Interviewer: What is the target, and where is its binding site?

Designer: It is a prophage protein from Serratia, possibly a single domain of it. The site is a largely helical, hydrophobic surface with a few charged and polar residues. All structures and binding outcomes here are predictions from modeled complexes, not measurements.

Interviewer: The target sequence is: MKPMQLIDAQCRIEQAQQILNLWLESCNDDTDQVERTMVCAMITLLDGVPESIRAFNNGTKKTYWGPCTDDN

The starting design, an 89-residue minibinder, is: PSQPERWAERLIVLLESMERRAAELGDEETRESARELRRHAKKALRAFKRGDISAGELASDFRRAFLEAIIRNPNVADVFMQVFVRMAQ

Computed backbone of the complex, before any changes:
């Protein structure tokens, strides 16, 4: 196996977040309570994690480039 | 069981699956990280059940530990995703 970089780890977590959002969108009032609880909890668990990985990655090396790209 | 208890129990199962998957891959470092995270989650769940921490504290405490594990070893995120996809089915 090959070592991953932090950017790759960030992408993996972002992909999990996208899957969770689609999964939650598929839930309705008839969805199993345990399933819905797990989906919501995983969304909460991962909230902010990719941003924290990016901030750590930027803080170790990226001082000569101004603020990160902003797509407002 | 309350929603945070159900959440933490499912997280522990996921972490056990991560331990097994890392072992299958021969990735001892990731297996140890998953085991540490599982132990951490079990300890935090017990503290939550005792009323020593809130549900929010349980989640944010684990999130910090998870982030630290990923920063030390980005493969943690890869193994997490592999197990997560299987669990989401």
């Amino acid at each position: 196996m090959k070592p991953m970089q932090l950017i790759d780890a960030q992408c993996r977590i972002e992909q999990a977040q996208q899957i969770l959002n689609l999964w939650l969108e598929s839930c309705n009032d008839d969805t199993d309570q345990v399933e819905r609880t797990m989906v919501c909890a995983m969304i909460t668990l991962l909230d902010g994690v990719p941003e924290s990985i990016r901030a750590f990655n930027n803080g170790t090396k990226k001082t000569y480039w101004g603020p990160c790209t902003d797509d407002n | 069981p309350s929603q945070p208890e159900r959440w933490a129990e499912r997280l522990i199962v996921l972490l056990e699956s991560m331990e097994r998957r890392a072992a299958e891959l021969g990735d001892e470092e990731t297996r140890e990280s998953a085991r540490e995270l599982r132990r951490h989650a079990k300890k935090a769940l017990r503290a939550f059940k005792r009323g020593d921490i809130s549900a929010g504290e349980l989640a944010s405490d684990f999130r910090r530990a998870f982030l630290e594990a990923i920063i030390r070893n980005p493969n943690v995120a890869d193994v997490f995703m592999q197990v997560f996809v299987r669990m989401a089915q």

Each mutant is compared with the incumbent, the best design so far. Would changing binder Phe66 to Arg and Ala77 to Trp raise or lower binding?

Designer: Lower it sharply, the prediction says, with no reliable binding pose. Phe66 originally touches target Ile13 and Leu46, and Ala77 touches target Ala9 and Ile13. Burying a charge or crowding a tight spot could each be responsible.

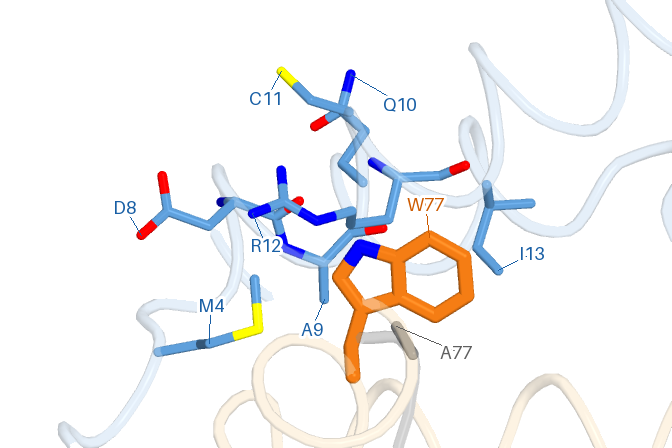
Binder Ala77 to Trp is overlaid on the earlier pose near target Ala9 and Ile13, with the old side chain gray, the new orange and target residues blue. Here and below, any dashes link polar atoms that lie close in one sampled model; the text follows the consensus of the predictions, so the two can differ.

Interviewer: Pro74 to Ala with Asp78 to Leu: good idea or bad?

Designer: Bad; predicted binding plunges, leaving no clear complex. In the incumbent's helix 4, Pro74 rests against target Met4, Gln5 and Leu6, while Asp78 forms a salt bridge with target Arg12. Leucine cannot make that bridge, though either change may contribute.

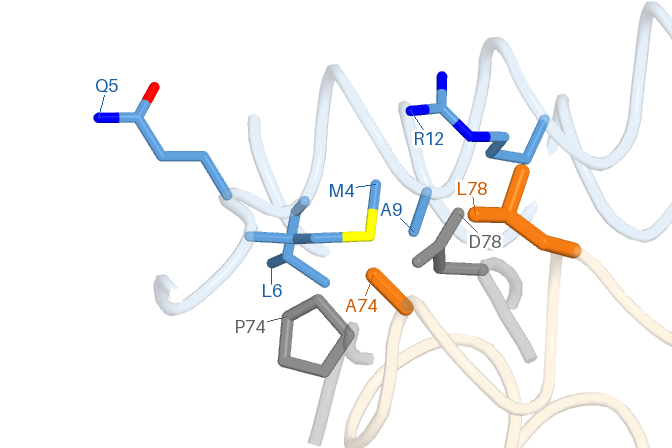
Binder Pro74 to Ala and Asp78 to Leu are overlaid on the earlier pose near target Met4 and Arg12.

Interviewer: How would binding shift with Ile71 to Glu and Ala77 to Asp?

Designer: It is expected to weaken greatly, and the binder's placement becomes uncertain. Ile71 normally meets target Phe56, so both changes put carboxylates against nonpolar surface, where shedding their water is probably costly.

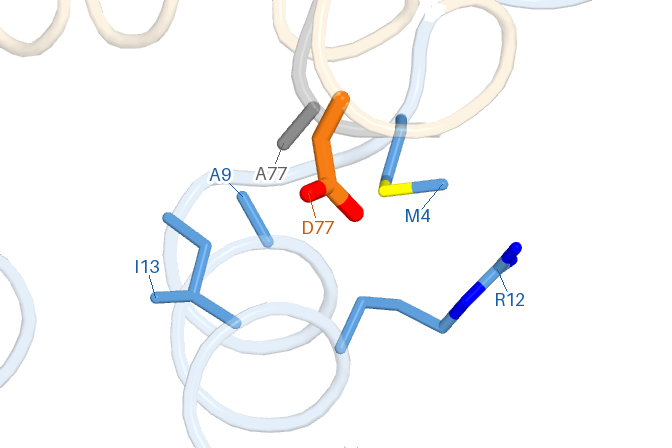
Binder Ala77 to Asp appears beside target Ala9, Arg12 and Ile13.

Interviewer: Is Phe66 to Tyr better, worse or a tie?

Designer: A predicted tie, so phenylalanine stays. Tyrosine keeps the contacts with target Ile13 and Leu46, suggesting that the shared ring does the work. Elsewhere, binder Phe84 loses target Trp23, and binder Met87 loses target Met38.

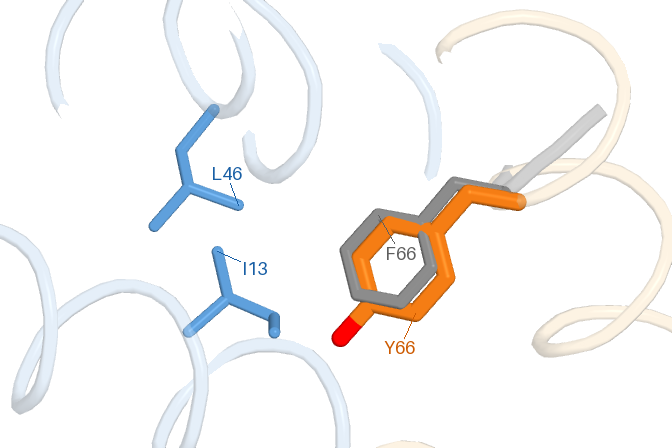
Binder Phe66 to Tyr is shown with target Ile13 and Leu46.

Interviewer: Would Gly26 to Leu with Pro74 to Tyr raise or lower binding?

Designer: Lower it steeply in the model, which finds no dependable pose. Gly26 lies in a binder loop without steady target contact, where leucine might strain the backbone. Tyrosine may also fit poorly where proline meets target Met4 through Leu6.

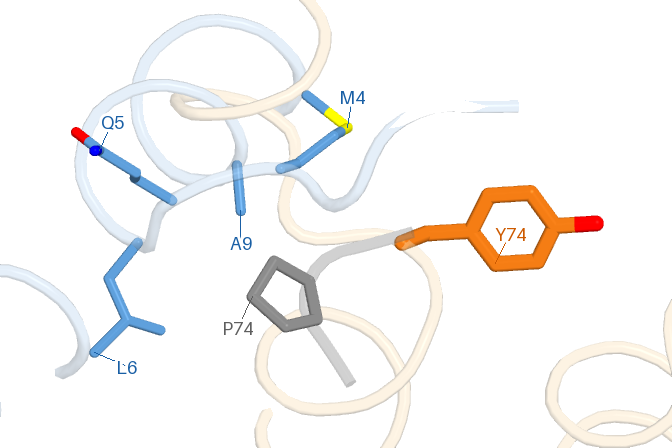
Binder Pro74 to Tyr is overlaid on the earlier pose near target Met4, Gln5 and Leu6.

Interviewer: Is Met81 to Leu a good idea?

Designer: Yes, predicted affinity rises, and this mutant becomes the incumbent. Leucine on helix 4 touches the same target residues: Arg12, Gln15 and Ala16. Those contacts don't explain the gain, but a less flexible side chain may give up less freedom on binding.

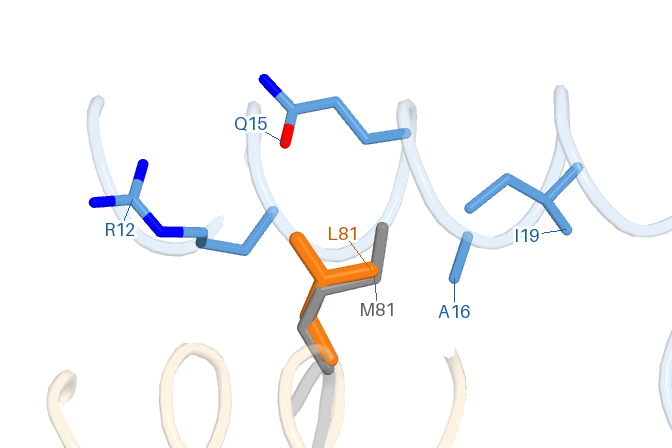
Binder Met81 to Leu appears with target Arg12, Gln15 and Ala16.

Interviewer: What happens with Phe84 to Tyr and Met87 to Phe?

Designer: Computed binding weakens drastically, with no convincing pose. In the incumbent, Phe84 sits against target Ala16, Ile19, Leu20 and Trp23, and Met87 just grazes that tryptophan. A buried hydroxyl or an extra rigid ring could disrupt this nonpolar patch.

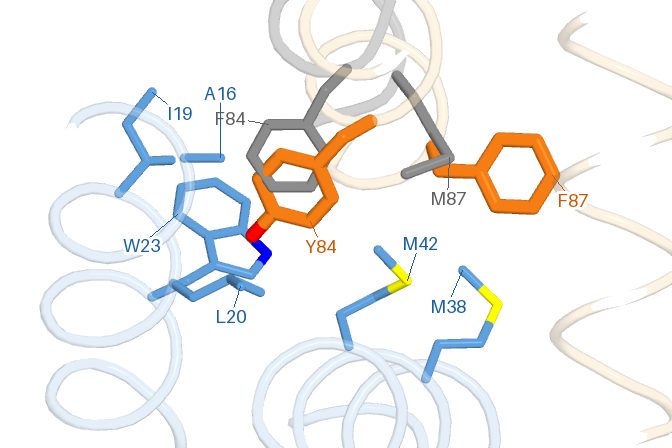
Binder Phe84 to Tyr and Met87 to Phe are shown with target Ile19, Leu20 and Trp23.

Interviewer: How would you tag Phe66 to Ala with Phe80 to Tyr?

Designer: Far worse, by prediction, and the complex is unresolved. Both original rings cover target Ile13 and Leu46, with Phe80 also reaching target Met42. Alanine probably leaves a cavity, while tyrosine may bury an unpaired hydroxyl.

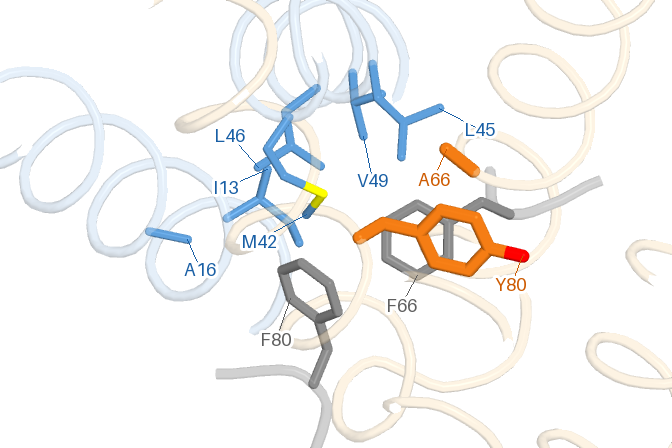
Binder Phe66 to Ala and Phe80 to Tyr are overlaid on the earlier pose near target Ile13, Met42 and Leu46.

Interviewer: Should Trp7 to Glu with Arg10 to Tyr raise or lower binding?

Designer: Raise it, according to the model, so both helix 1 changes carry forward. Glu7 still touches target Ala41, and Tyr10 keeps target Met38 while adding Met42. Aromatic rings sit well against methionine, but neither change can be credited alone.

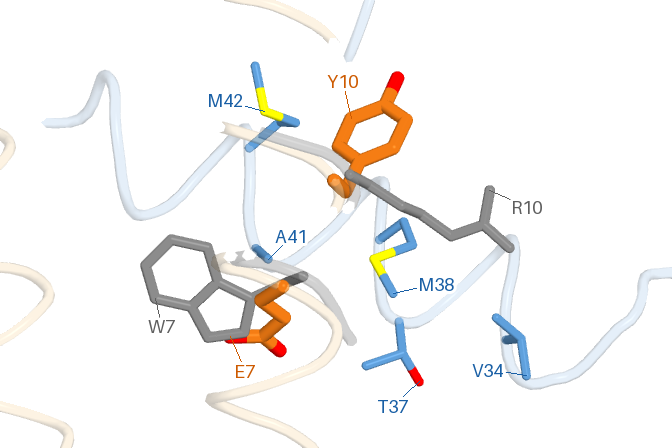
Binder Trp7 to Glu and Arg10 to Tyr appear with target Met38, Ala41 and Met42.

Interviewer: Asn75 to Ala with Asp78 to Leu: good or bad?

Designer: Bad; modeled binding drops heavily, and no pose is trustworthy. The incumbent's Asn75 only brushes target Met4, whereas Asp78 touches it and pairs with target Arg12. Both mutants carrying Leu78 fare poorly, which implicates the salt bridge without isolating it.

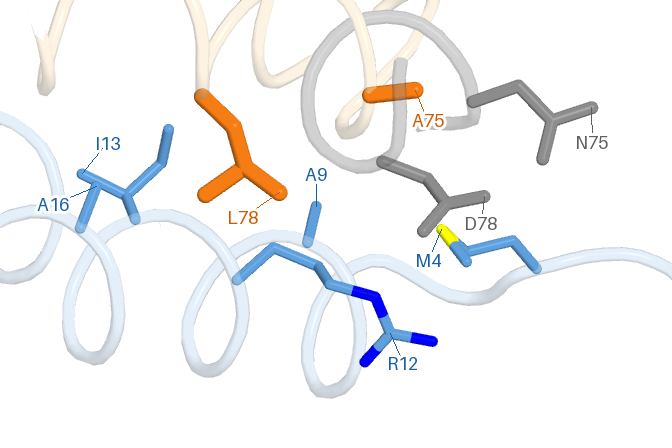
Binder Asn75 to Ala and Asp78 to Leu are overlaid on the earlier pose near target Met4 and Arg12.

Interviewer: How would binding respond to Arg63 to Leu and Phe84 to Ala?

Designer: It is predicted to weaken severely, without a settled pose. Arg63 on helix 3 donates hydrogen bonds to the target backbone at Thr44, Leu45 and Asp47, which a leucine side chain cannot do. Alanine also removes most of Phe84's hydrophobic surface, so either loss could matter.

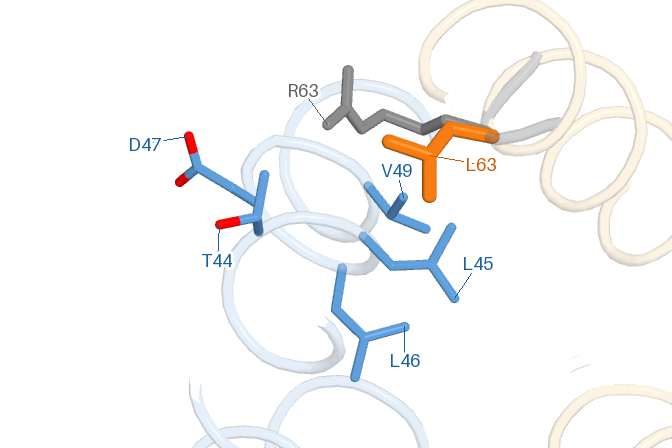
Binder Arg63 to Leu is overlaid on the earlier pose near target Thr44, Leu45 and Asp47.

Interviewer: Better, worse or tie for Leu67 to Val?

Designer: A computed tie, so leucine remains. Valine keeps target Ser52 and trades target Ile53 for Val49, plausibly an even hydrophobic exchange. Binder Asp78 also loses some packing against target Arg12.

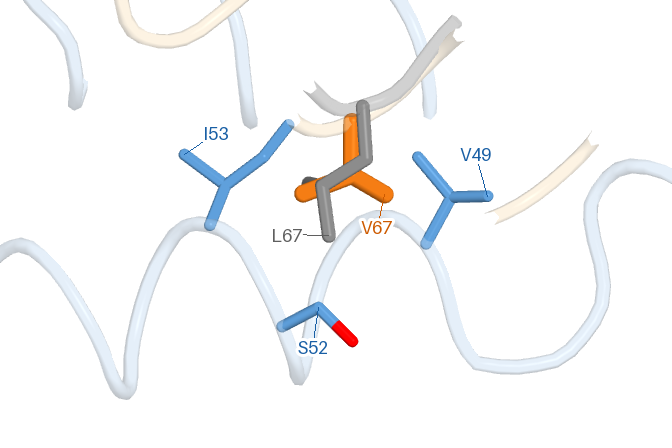
Binder Leu67 to Val is shown with target Val49, Ser52 and Ile53.

Interviewer: Would Phe62 to Leu move binding up or down?

Designer: Up, the prediction says, making this the incumbent. Phe62 on helix 3 touches target Leu45, while leucine has no steady target contact. Instead, binder Leu11 reaches Leu45, binder Glu7 gains target Thr44, and binder Arg6 replaces Gln3 against target Thr37. Removing bulk may let helix 1 settle differently.

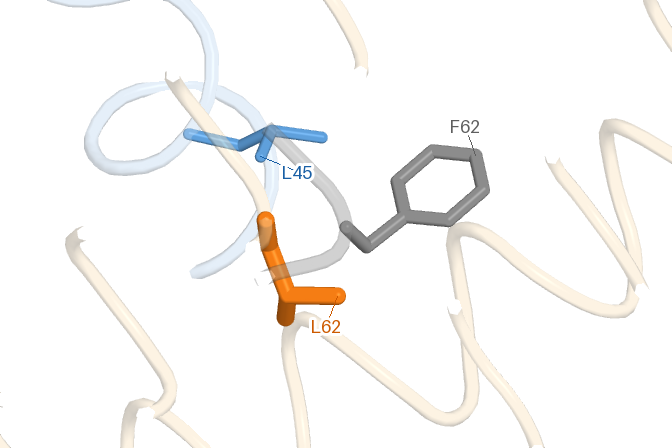
Binder Phe62 to Leu appears with target Leu45.

Interviewer: Is Glu68 to Arg with Ala77 to Ile a good idea?

Designer: No, expected binding falls a long way, with no well-defined complex. Glu68 has no steady target contact, so suspicion falls on enlarging Ala77 against target Ala9 and Ile13. Even a hydrophobic replacement may be too big there.

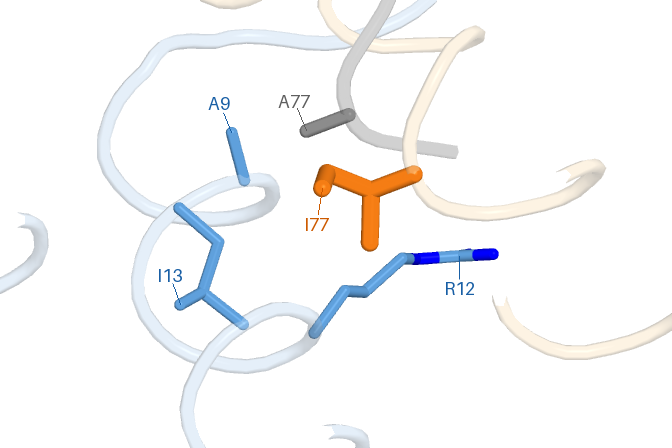
Binder Ala77 to Ile is shown with target Ala9, Arg12 and Ile13.

Interviewer: How would Glu68 to Asp shift binding?

Designer: Hardly at all in the model, so glutamate stays. Neither side chain consistently touches the target, and the charge is unchanged.

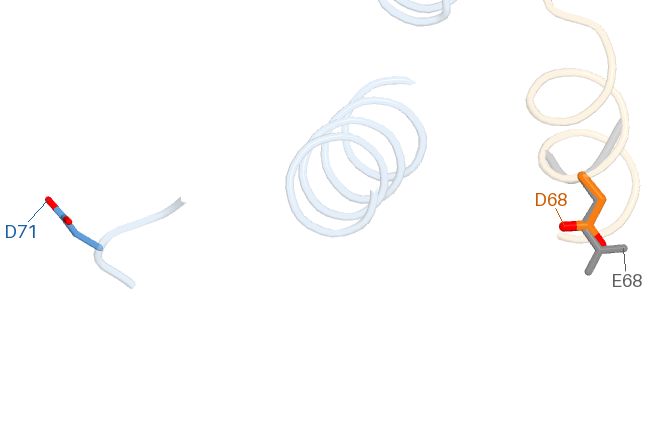
Binder Glu68 to Asp appears with target Asp71.

Interviewer: Which tag fits Tyr10 to His?

Designer: A predicted tie, and the incumbent stands. Tyrosine now touches target Met38 and Ala41; histidine touches target Thr37 and Met38. Binder Phe66 gains target Leu45 and binder Asn75 gains target Met4, while binder Glu7 loses target Thr44. These shifts seem to balance.

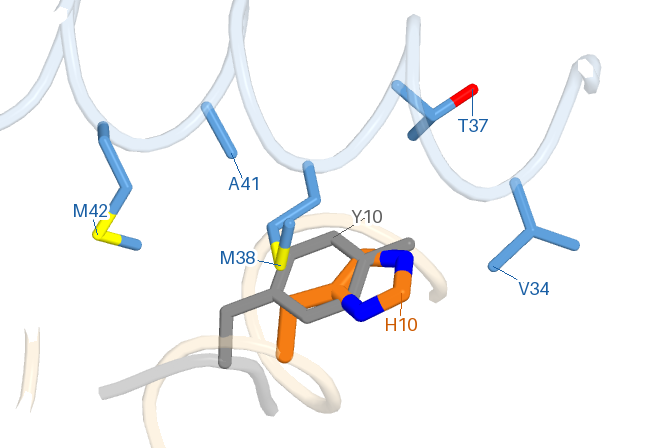
Binder Tyr10 to His is shown with target Thr37, Met38 and Ala41.

Interviewer: Would Leu15 to Phe raise or lower binding?

Designer: It is expected to raise it, so the change is kept. Neither residue steadily touches the target, suggesting an indirect effect through the packing of helix 1. Binder Leu11, Arg63 and Phe66 gain contact with target Ala41, Asp47 and Leu45 respectively, while binder Arg6 and Glu7 lose target Thr37 and Thr44.

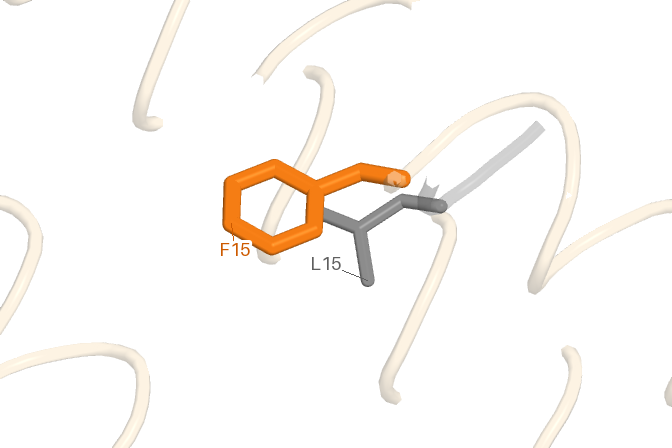
Binder Leu15 to Phe appears with no target residue close enough to draw.

Interviewer: Tyr10 to Ala with Phe84 to Val: good idea or bad?

Designer: Good; predicted affinity rises, and both are kept. Of target Val34, Thr37 and Met38, position 10 retains only Met38. Position 84 keeps target Ile19 and Leu20 but gives up Ala16, Trp23 and Met42. Meanwhile, binder Leu11, Val13 and Phe15 gain target Met42, Met38 and Leu45 respectively. Smaller side chains may let helix 1 sit closer, though their contributions cannot be separated.

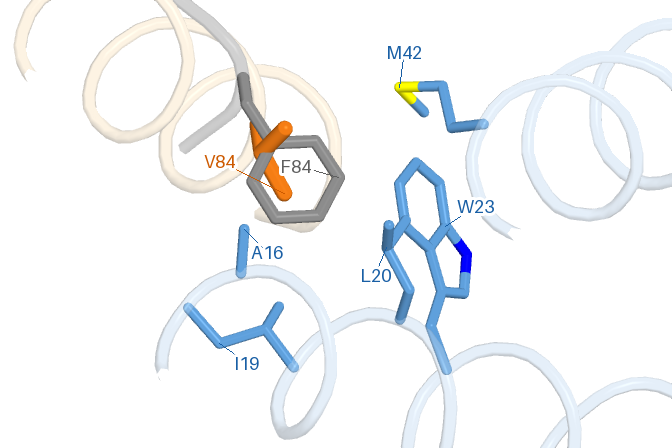
Binder Phe84 to Val is shown with target Ile19, Leu20 and Trp23.

Interviewer: Which design is best overall?

Designer: That last mutant, which is predicted to bind far better than the start. Its net changes are Trp7 to Glu, Arg10 to Ala, Leu15 to Phe, Phe62 to Leu, Met81 to Leu and Phe84 to Val.

Its sequence is: PSQPEREAEALIVLFESMERRAAELGDEETRESARELRRHAKKALRAFKRGDISAGELASDLRRAFLEAIIRNPNVADVFLQVVVRMAQ

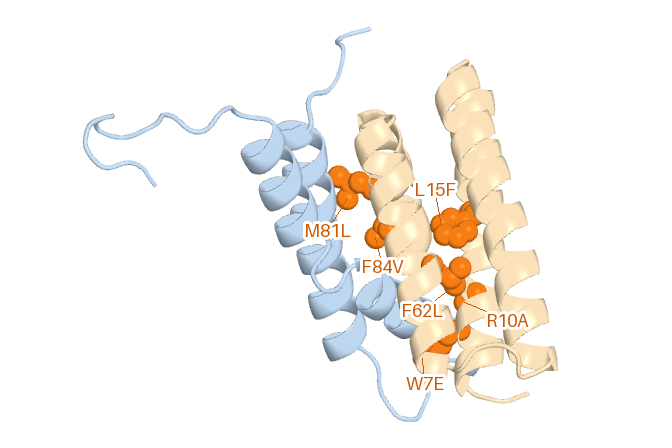
The final complex shows the target in pale blue, the binder in pale orange and side chains differing from the start as orange spheres.

Interviewer: What does this target want from a binder?

Designer: The predictions favor a hydrophobic face on helices 3 and 4. Aromatic rings at binder positions 66 and 80 cover target Ile13 and Leu46, flanked by aliphatic residues at 67, 70 and 71 and leucine at 81. From helix 1, Leu11, Val13, Leu14 and Phe15 cover target Met38, Met42 and Leu45. Bigger is not always better, as the best design has leucine at 62, alanine at 10 and valine at 84.

They also favor keeping binder Arg63 for backbone hydrogen bonds, Asp78 for its salt bridge to target Arg12, and compact Pro74 and Ala77, though that evidence comes from paired changes. With the same caution, they argue against enlarging 74 or 77, hollowing out 66, adding hydroxyls at 80 or 84, or putting charges into the hydrophobic face.